Engineer: The target is a DUF2488 family protein from Aphanocapsa feldmannii, and the binder is a nanobody.

Target: MGIYHFVAASERFLCEEEPLEELLRERTRNYAEHDKAIDFWLVRQPAFLESGAIGPEVDSVPRPAAALISTDRKFITFMKLRLEFVLRGCFEAPSDTIADALASIGN

Starting nanobody: EVKLVESGGGLVQPGGSLRLSCAASGSVSGITEMGWYRQTPGKQRDLVADIYSNGIKNYGDSVKGRFTISRDNTKNTVYLQMNSLKPEDTAVYYCYGVVGGIEDYWGQGTQVTVSS

Predicted structure:
Amino acid sequence: MGIYHFVAASERFLCEEEPLEELLRERTRNYAEHDKAIDFWLVRQPAFLESGAIGPEVDSVPRPAAALISTDRKFITFMKLRLEFVLRGCFEAPSDTIADALASIGN
Amino acid sequence: EVKLVESGGGLVQPGGSLRLSCAASGSVSGITEMGWYRQTPGKQRDLVADIYSNGIKNYGDSVKGRFTISRDNTKNTVYLQMNSLKPEDTAVYYCYGVVGGIEDYWGQGTQVTVSS
């Protein structure tokens, strides 16, 4: 059981309009160089947003949505400041409401 | 618009305790997160503790086990109980809040000084 932090927005914004792929690729490379396990994920149509565990603020995120999820709170805080108008929150998983933090409903 | 007003700061000896309060006023419906950051001169603000509307609490590594955050939803007030204070805890403590998961608001800050 762990605490996951996130920023969420439309899938178009996070996956297509922002240059997140380049930033995440660089972070992944840095982790590999330091033998550090990945603790961040970009998930399209994340199931946790529909779970009820976050709160009614999730309704403000246009669907289809995406989320950048991490157990590193500082990274998510940095991303919130960089992206400005994304939804920020956190949740516990696994839990009765969220079986898998990284599950997607969009298969 | 949300206003955040801190209180409870002051001077305390090492090993002592303080309780900070932060009251939110204005358009307070929809606050999804409240918490505390602290800042020493020349450094960036660091997370001390926060509490989300879903009940999850987070603590900075250096304060875990010593500080406790709590929230009174009826008063839209968050509290930080600070025990076993160390000189390293000396800083300006800022309340912050988030509305709708998106809009950030900051208080003016309250000074906490831990010195013999």
């Amino acid at each position: 059981m762990g605490i996951y932090h996130f920023v969420a927005a439309s899938e178009r914004f996070l996956c297509e309009e922002e240059p997140l792929e380049e930033l995440l690729r660089e972070r992944t490379r840095n982790y590999a160089e330091h033998d550090k396990a990945i603790d961040f994920w970009l998930v399209r149509q994340p199931a946790f947003l529909e779970s009820g565990a976050i709160g009614p603020e999730v309704d403000s995120v246009p669907r289809p949505a995406a989320a950048l999820i991490s157990t590193d709170r500082k990274f998510i805080t940095f991303m919130k400041l960089r992206l400005e108008f994304v939804l920020r929150g956190c949740f516990e998983a696994p839990s009765d409401t969220i079986a898998d933090a990284l599950a997607s409903i969009g298969n | 618009e949300v206003k955040l007003v801190e209180s409870g700061g002051g001077l305390v000896q090492p090993g002592g305790s303080l309780r900070l309060s932060c009251a939110a006023s204005g358009s307070v419906s929809g606050i999804t997160e409240m918490g505390w950051y602290r800042q020493t001169p020349g450094k960036q603000r660091d997370l001390v503790a926060d509490i989300y509307s879903n009940g999850i609490k987070n603590y900075g590594d250096s304060v875990k086990g010593r500080f406790t955050i709590s929230r009174d939803n009826t008063k839209n007030t968050v509290y930080l109980q600070m025990n076993s204070l160390k000189p390293e805890d000396t800083a300006v403590y800022y309340c912050y809040g988030v509305v709708g998961g998106i809009e950030d608001y900051w208080g003016q800050g309250t000074q906490v000084t831990v010195s013999s």

Where is the site?

Analyst: It centers on the target strand from Leu87 to Phe91, with the target's helical residues Arg73 and Lys80 also involved. Numbering is sequential along each chain, not by an antibody scheme. All structures and binding effects are computed, and none has been tested experimentally.

Engineer: With the starting nanobody as the parent sequence, what does G101F do in CDR3?

Analyst: Predicted binding is reduced. Gly101 makes a backbone-to-backbone hydrogen bond with target Arg88. Phenylalanine gives that up, packs against target Val61, Val86 and Leu87, and takes over binder Ile102's backbone bond to target Lys80. The added packing apparently cannot compensate.

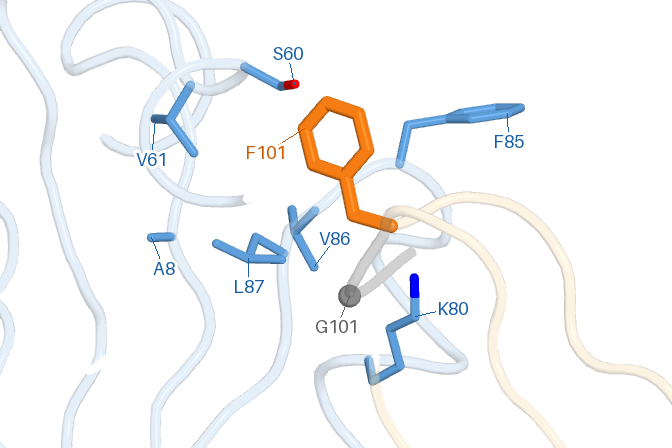
G101F, with the old side chain gray, the new one orange, and target residues including Val61, Val86 and Leu87 blue. The close-ups each come from a single predicted structure, whose polar contacts are dashed; only those that persist from model to model count as bonds in the text.

Engineer: And I102P next door?

Analyst: It is predicted to bind far worse. Ile102 rests against target Phe85 and Leu87, while the variant has no reliable pose. Proline's ring may distort the backbone that bonds to target Lys80.

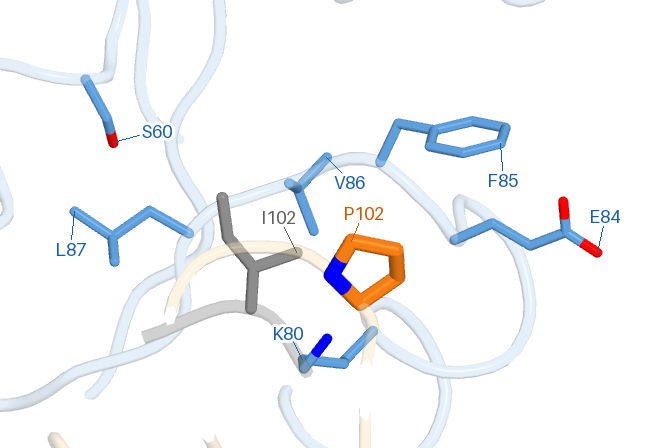
I102P beside target Lys80, Phe85 and Leu87.

Engineer: What about E33D in CDR1 with N54G in CDR2?

Analyst: The pair is predicted to be harmful. Glu33 forms salt bridges with target Arg73 and Arg88, and the shorter aspartate keeps only the latter. Glycine loses Asn54's hydrogen bonds to the target backbone at Ala53 and Cys90. Either edit could be responsible.

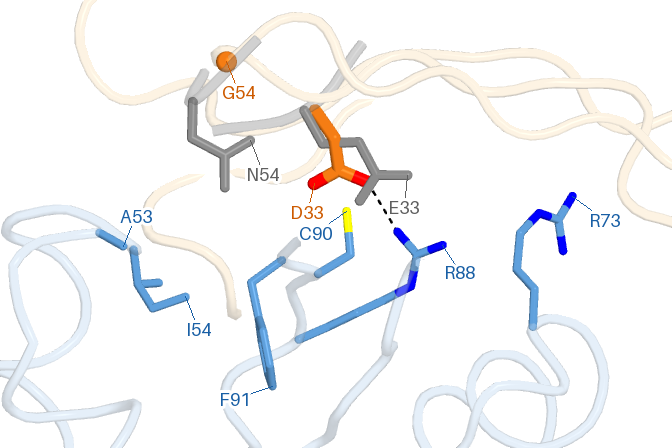
E33D and N54G with target Ala53, Arg73, Arg88 and Cys90.

Engineer: How do K57H in CDR2 and G101T fare together?

Analyst: They give a much poorer predicted binder, with no dependable pose. Lys57 only grazes target Ile3, whereas Gly101 bonds to the target strand, but this variant cannot separate their effects.

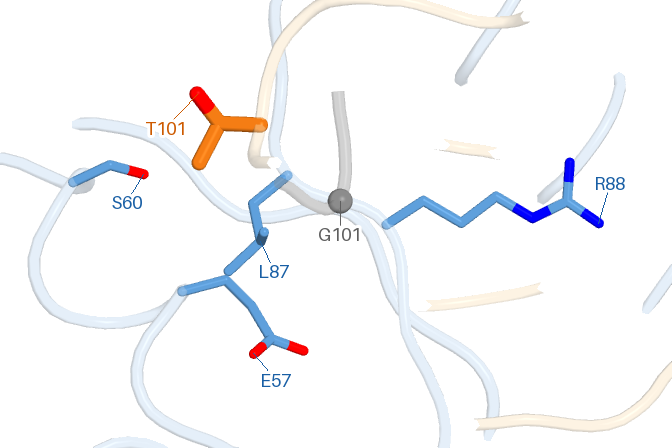
G101T laid onto the earlier pose, near target Leu87 and Arg88.

Engineer: Y96Q, at the start of CDR3?

Analyst: Predicted binding is reduced. Tyrosine's hydrogen bond to target Arg73 gives way to one from glutamine to target Arg88, and binder Asn58 also loses contact with Arg73.

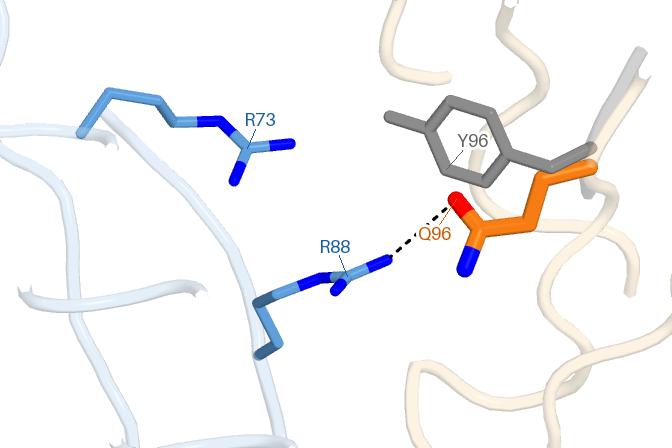
Y96Q with target Arg73 and Arg88.

Engineer: What happens with Y52S in CDR2?

Analyst: It is predicted to bind worse. Tyr52 hydrogen-bonds to target Arg88 and covers target Gly89 and Cys90. Serine merely brushes Cys90, probably being too small to cover that stretch.

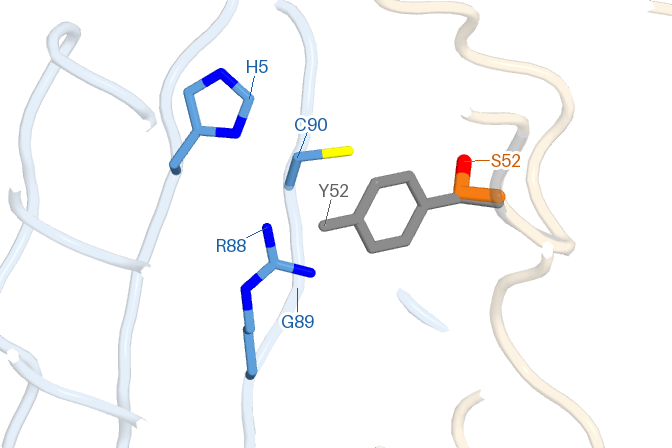
Y52S beside target Arg88, Gly89 and Cys90.

Engineer: What does G101W do?

Analyst: It makes a poorer predicted binder. Tryptophan lies against target Val61, Phe85, Val86 and Leu87. Like phenylalanine, though, it forfeits the backbone bond to target Arg88 and replaces binder Ile102 as the partner of target Lys80.

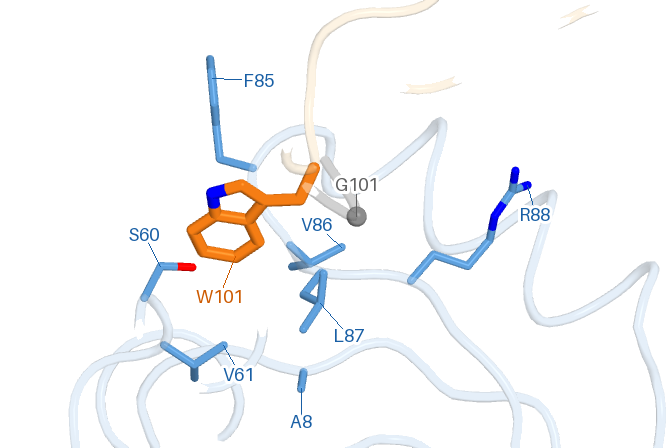
G101W among target Val61, Phe85, Val86, Leu87 and Arg88.

Engineer: And Y52F?

Analyst: Predicted binding is improved, and this becomes the parent sequence. The ring still covers target Gly89 and Cys90, although target Arg88 loses both its hydrogen bond with Tyr52 and its salt bridge with binder Glu33. Alongside the serine result, this suggests the ring is what matters.

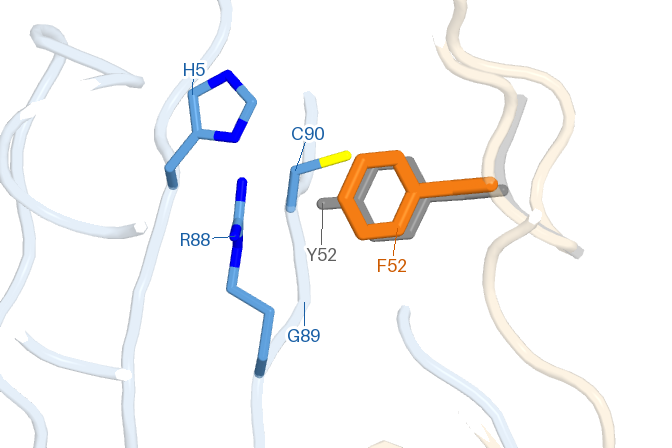
Y52F with target Arg88, Gly89 and Cys90.

Engineer: How about N54L with I102H?

Analyst: That variant is predicted to bind far worse and cannot be placed reliably. Leucine's side chain cannot replace Asn54's hydrogen bond to target Cys90, and histidine may fit target Phe85 and Leu87 less well than isoleucine. Each edit's share is unknown.

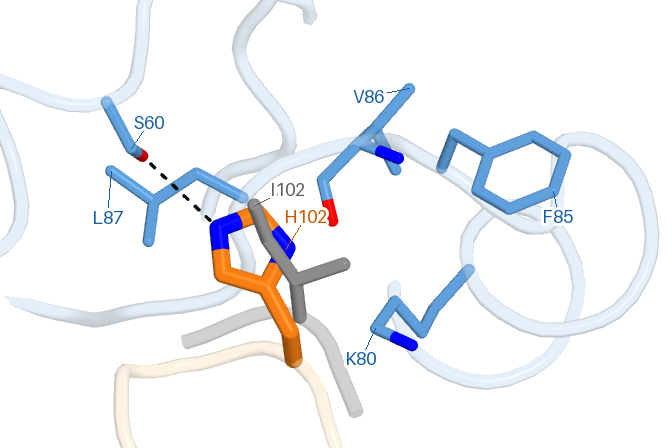
I102H near target Lys80, Phe85 and Leu87.

Engineer: What about D50S with I56V, both in CDR2?

Analyst: Together they are predicted to be helpful, and both enter the parent sequence. Valine keeps isoleucine's contacts with target Ile3, Cys90 and Phe91 and adds Glu92, while binder Asn54 regains a bond to target Ala53. Serine makes no lasting contact, and target Arg73 loses its salt bridges with binder Asp50 and Glu33 and a hydrogen bond with binder Tyr37. Those links seem dispensable here.

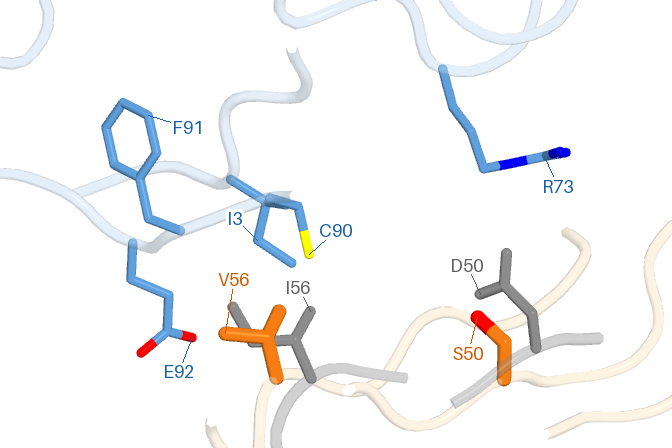
D50S and I56V with target Ile3, Arg73, Cys90, Phe91 and Glu92.

Engineer: How does F52I fare?

Analyst: Predicted binding is sharply reduced, and no trustworthy pose emerges. Isoleucine is hydrophobic too, but its branched shape probably cannot lie over target Gly89 and Cys90 as a flat ring does.

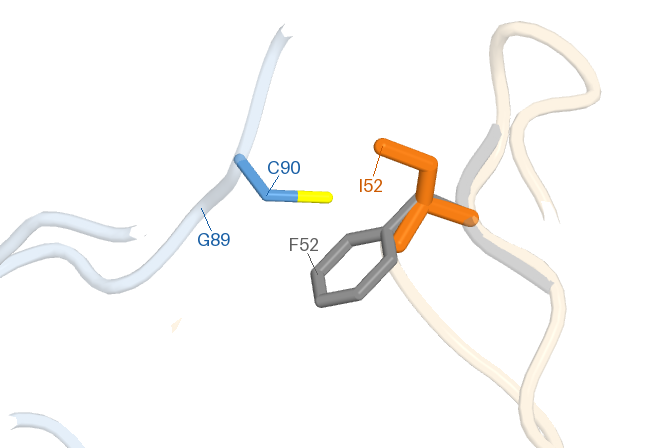
F52I laid onto the earlier pose, beside target Gly89 and Cys90.

Engineer: And G101A?

Analyst: It is predicted to be very harmful. Alanine touches target Val86 and Leu87, but the backbone bond to target Arg88 disappears, as does binder Ile102's bond to target Lys80. Even a methyl group seems to disturb how this loop sits.

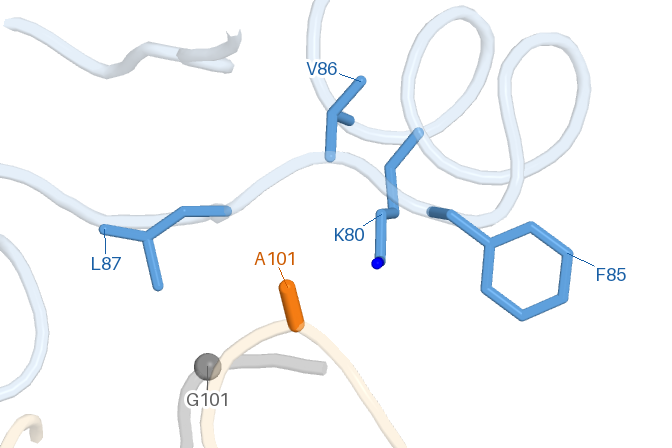
G101A near target Lys80, Val86 and Leu87, with the old binder laid onto the new pose.

Engineer: What does reverting position 50 with S50D do?

Analyst: Predicted binding is essentially unchanged, so the parent sequence keeps serine. Aspartate restores the salt bridge to target Arg73, and binder Tyr37 bonds to that arginine again, without evident benefit. This points to I56V as the source of the earlier pair's gain.

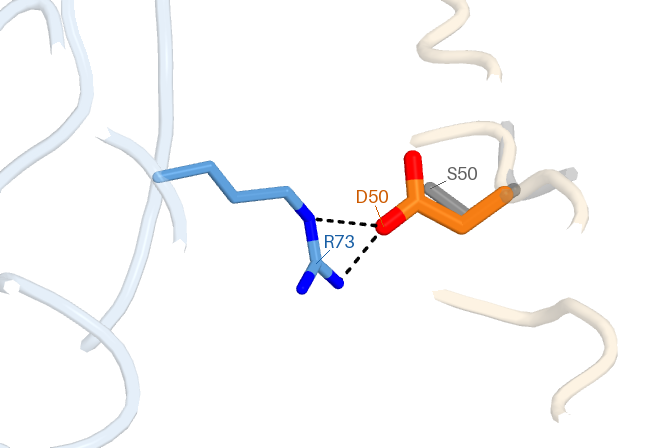
S50D beside target Arg73.

Engineer: N58R in CDR2, together with I102W?

Analyst: The result is a much poorer predicted binder with no convincing placement. Asn58 hydrogen-bonds to target His5, and Ile102 contacts target Lys80 and Phe85. Either bulkier replacement might crowd the interface.

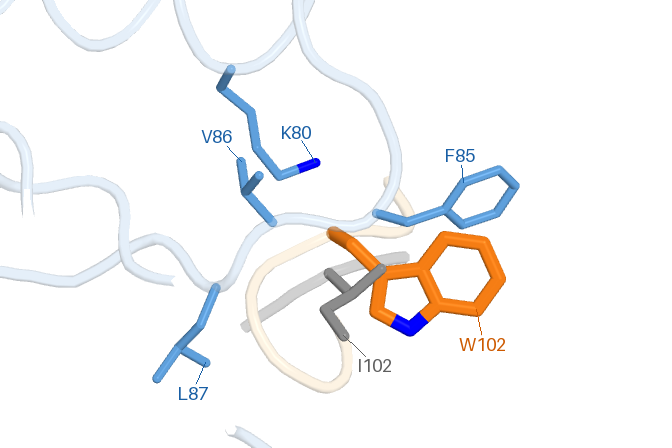
I102W laid onto the earlier pose, near target Lys80 and Phe85.

Engineer: What happens with I102R?

Analyst: It is predicted to bind better and joins the parent sequence. Arginine keeps isoleucine's backbone bond to target Lys80 and packs against target Val86 and Leu87. It also hydrogen-bonds to target Ser60, at both side chain and backbone, and to the backbone of target Phe85. Its long stem and polar tip appear to suit this mixed surface.

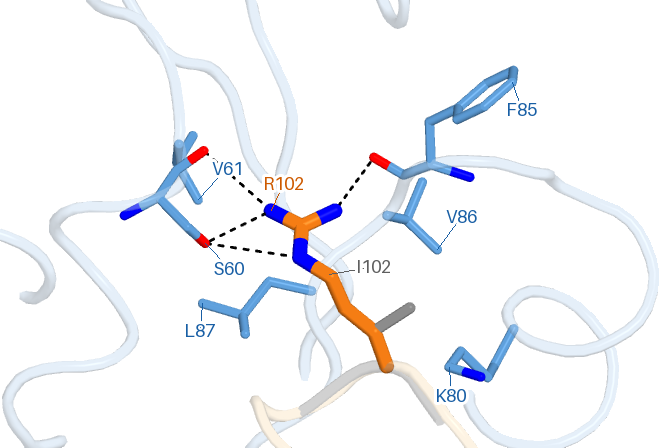
I102R with target Ser60, Lys80, Phe85, Val86 and Leu87.

Engineer: And N54K?

Analyst: Predicted binding is greatly reduced. Lysine rests against target Ala53 and Ile54 but loses asparagine's bonds to the target backbone at Ala53 and Cys90, which probably need the short amide. Binder Arg102 also loses contact with target Val86, and a regained salt bridge between binder Glu33 and target Arg88 does not compensate.

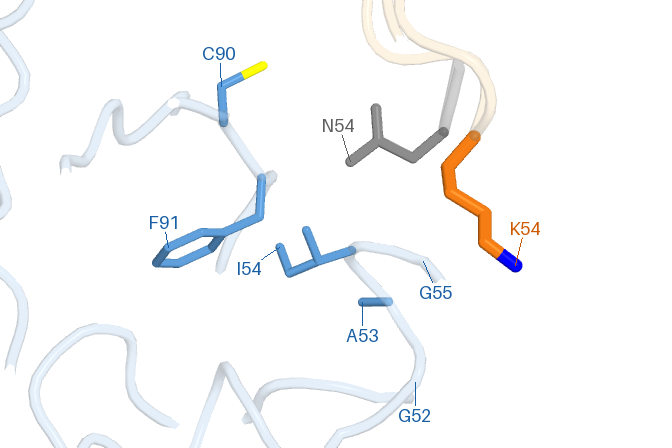
N54K beside target Ala53, Ile54 and Cys90.

Engineer: What does R102E do?

Analyst: The charge reversal is predicted to be very harmful. Glutamate holds none of arginine's contacts, plausibly because its side chain cannot donate hydrogen bonds to backbone carbonyls. Binder Glu33 regains salt bridges with target Arg73 and Arg88, but these do not rescue the variant.

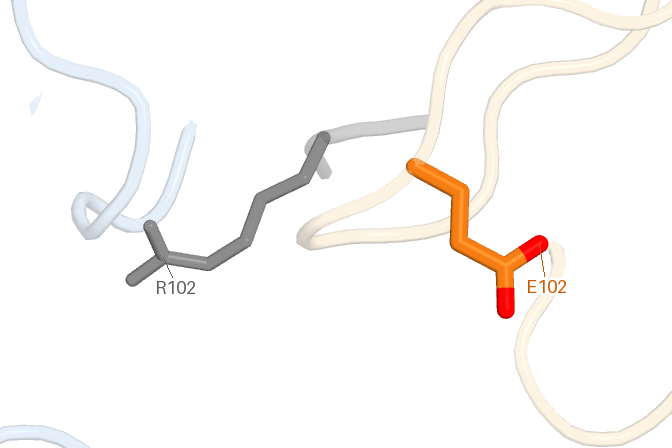
R102E with the old binder laid onto the new pose and no target residue close enough to draw.

Engineer: How does G101T fare alone?

Analyst: It is predicted to bind far worse. Threonine trades the backbone bond with target Arg88 for one with target Lys80 and packs against target Phe85, Val86 and Leu87. Binder Arg102 loses its bonds to target Ser60 and Phe85, suggesting that the loop shifts.

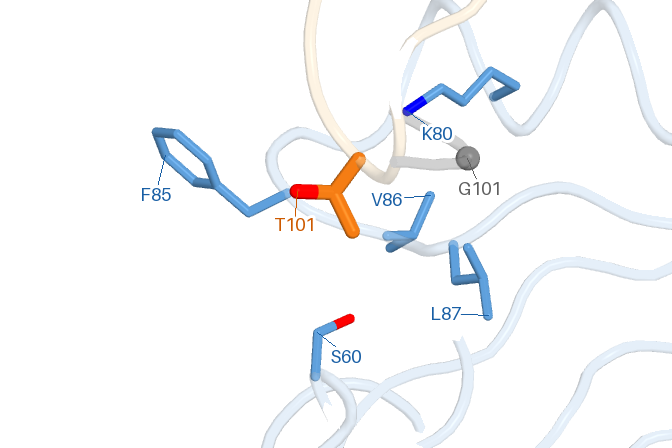
G101T near target Ser60, Lys80 and Phe85, with the old binder laid onto the new pose.

Engineer: Which design is best overall?

Analyst: The one carrying D50S, Y52F, I56V and I102R. It is predicted to bind far better than the start, with a confidently modeled interface.

Final nanobody: EVKLVESGGGLVQPGGSLRLSCAASGSVSGITEMGWYRQTPGKQRDLVASIFSNGVKNYGDSVKGRFTISRDNTKNTVYLQMNSLKPEDTAVYYCYGVVGGREDYWGQGTQVTVSS

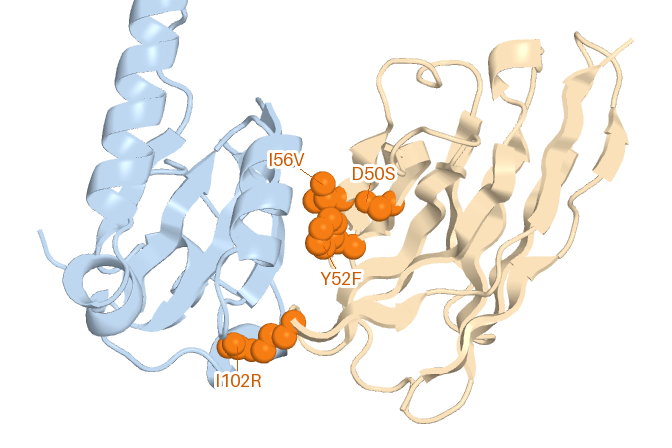
The final complex, with the target pale blue, the binder pale orange and the changed side chains as orange spheres.

Engineer: So what does this target want from a binder?

Analyst: The predictions favor a close fit along the target strand from Leu87 to Glu92. In CDR2, that means phenylalanine's flat ring at 52, asparagine at 54 to bond to the target backbone, and a compact valine at 56. In CDR3, they favor glycine at 101 for backbone pairing with target Arg88, and arginine at 102 to reach target Ser60 and Phe85. Binder Asn58 and Asp104 also contact target His5 and Lys80, respectively, though no variant isolates their value.

A salt bridge from position 50 to target Arg73 appears optional. The predictions argue against adding a side chain at 101, losing the ring at 52, or placing lysine at 54, glutamine at 96, or proline or glutamate at 102.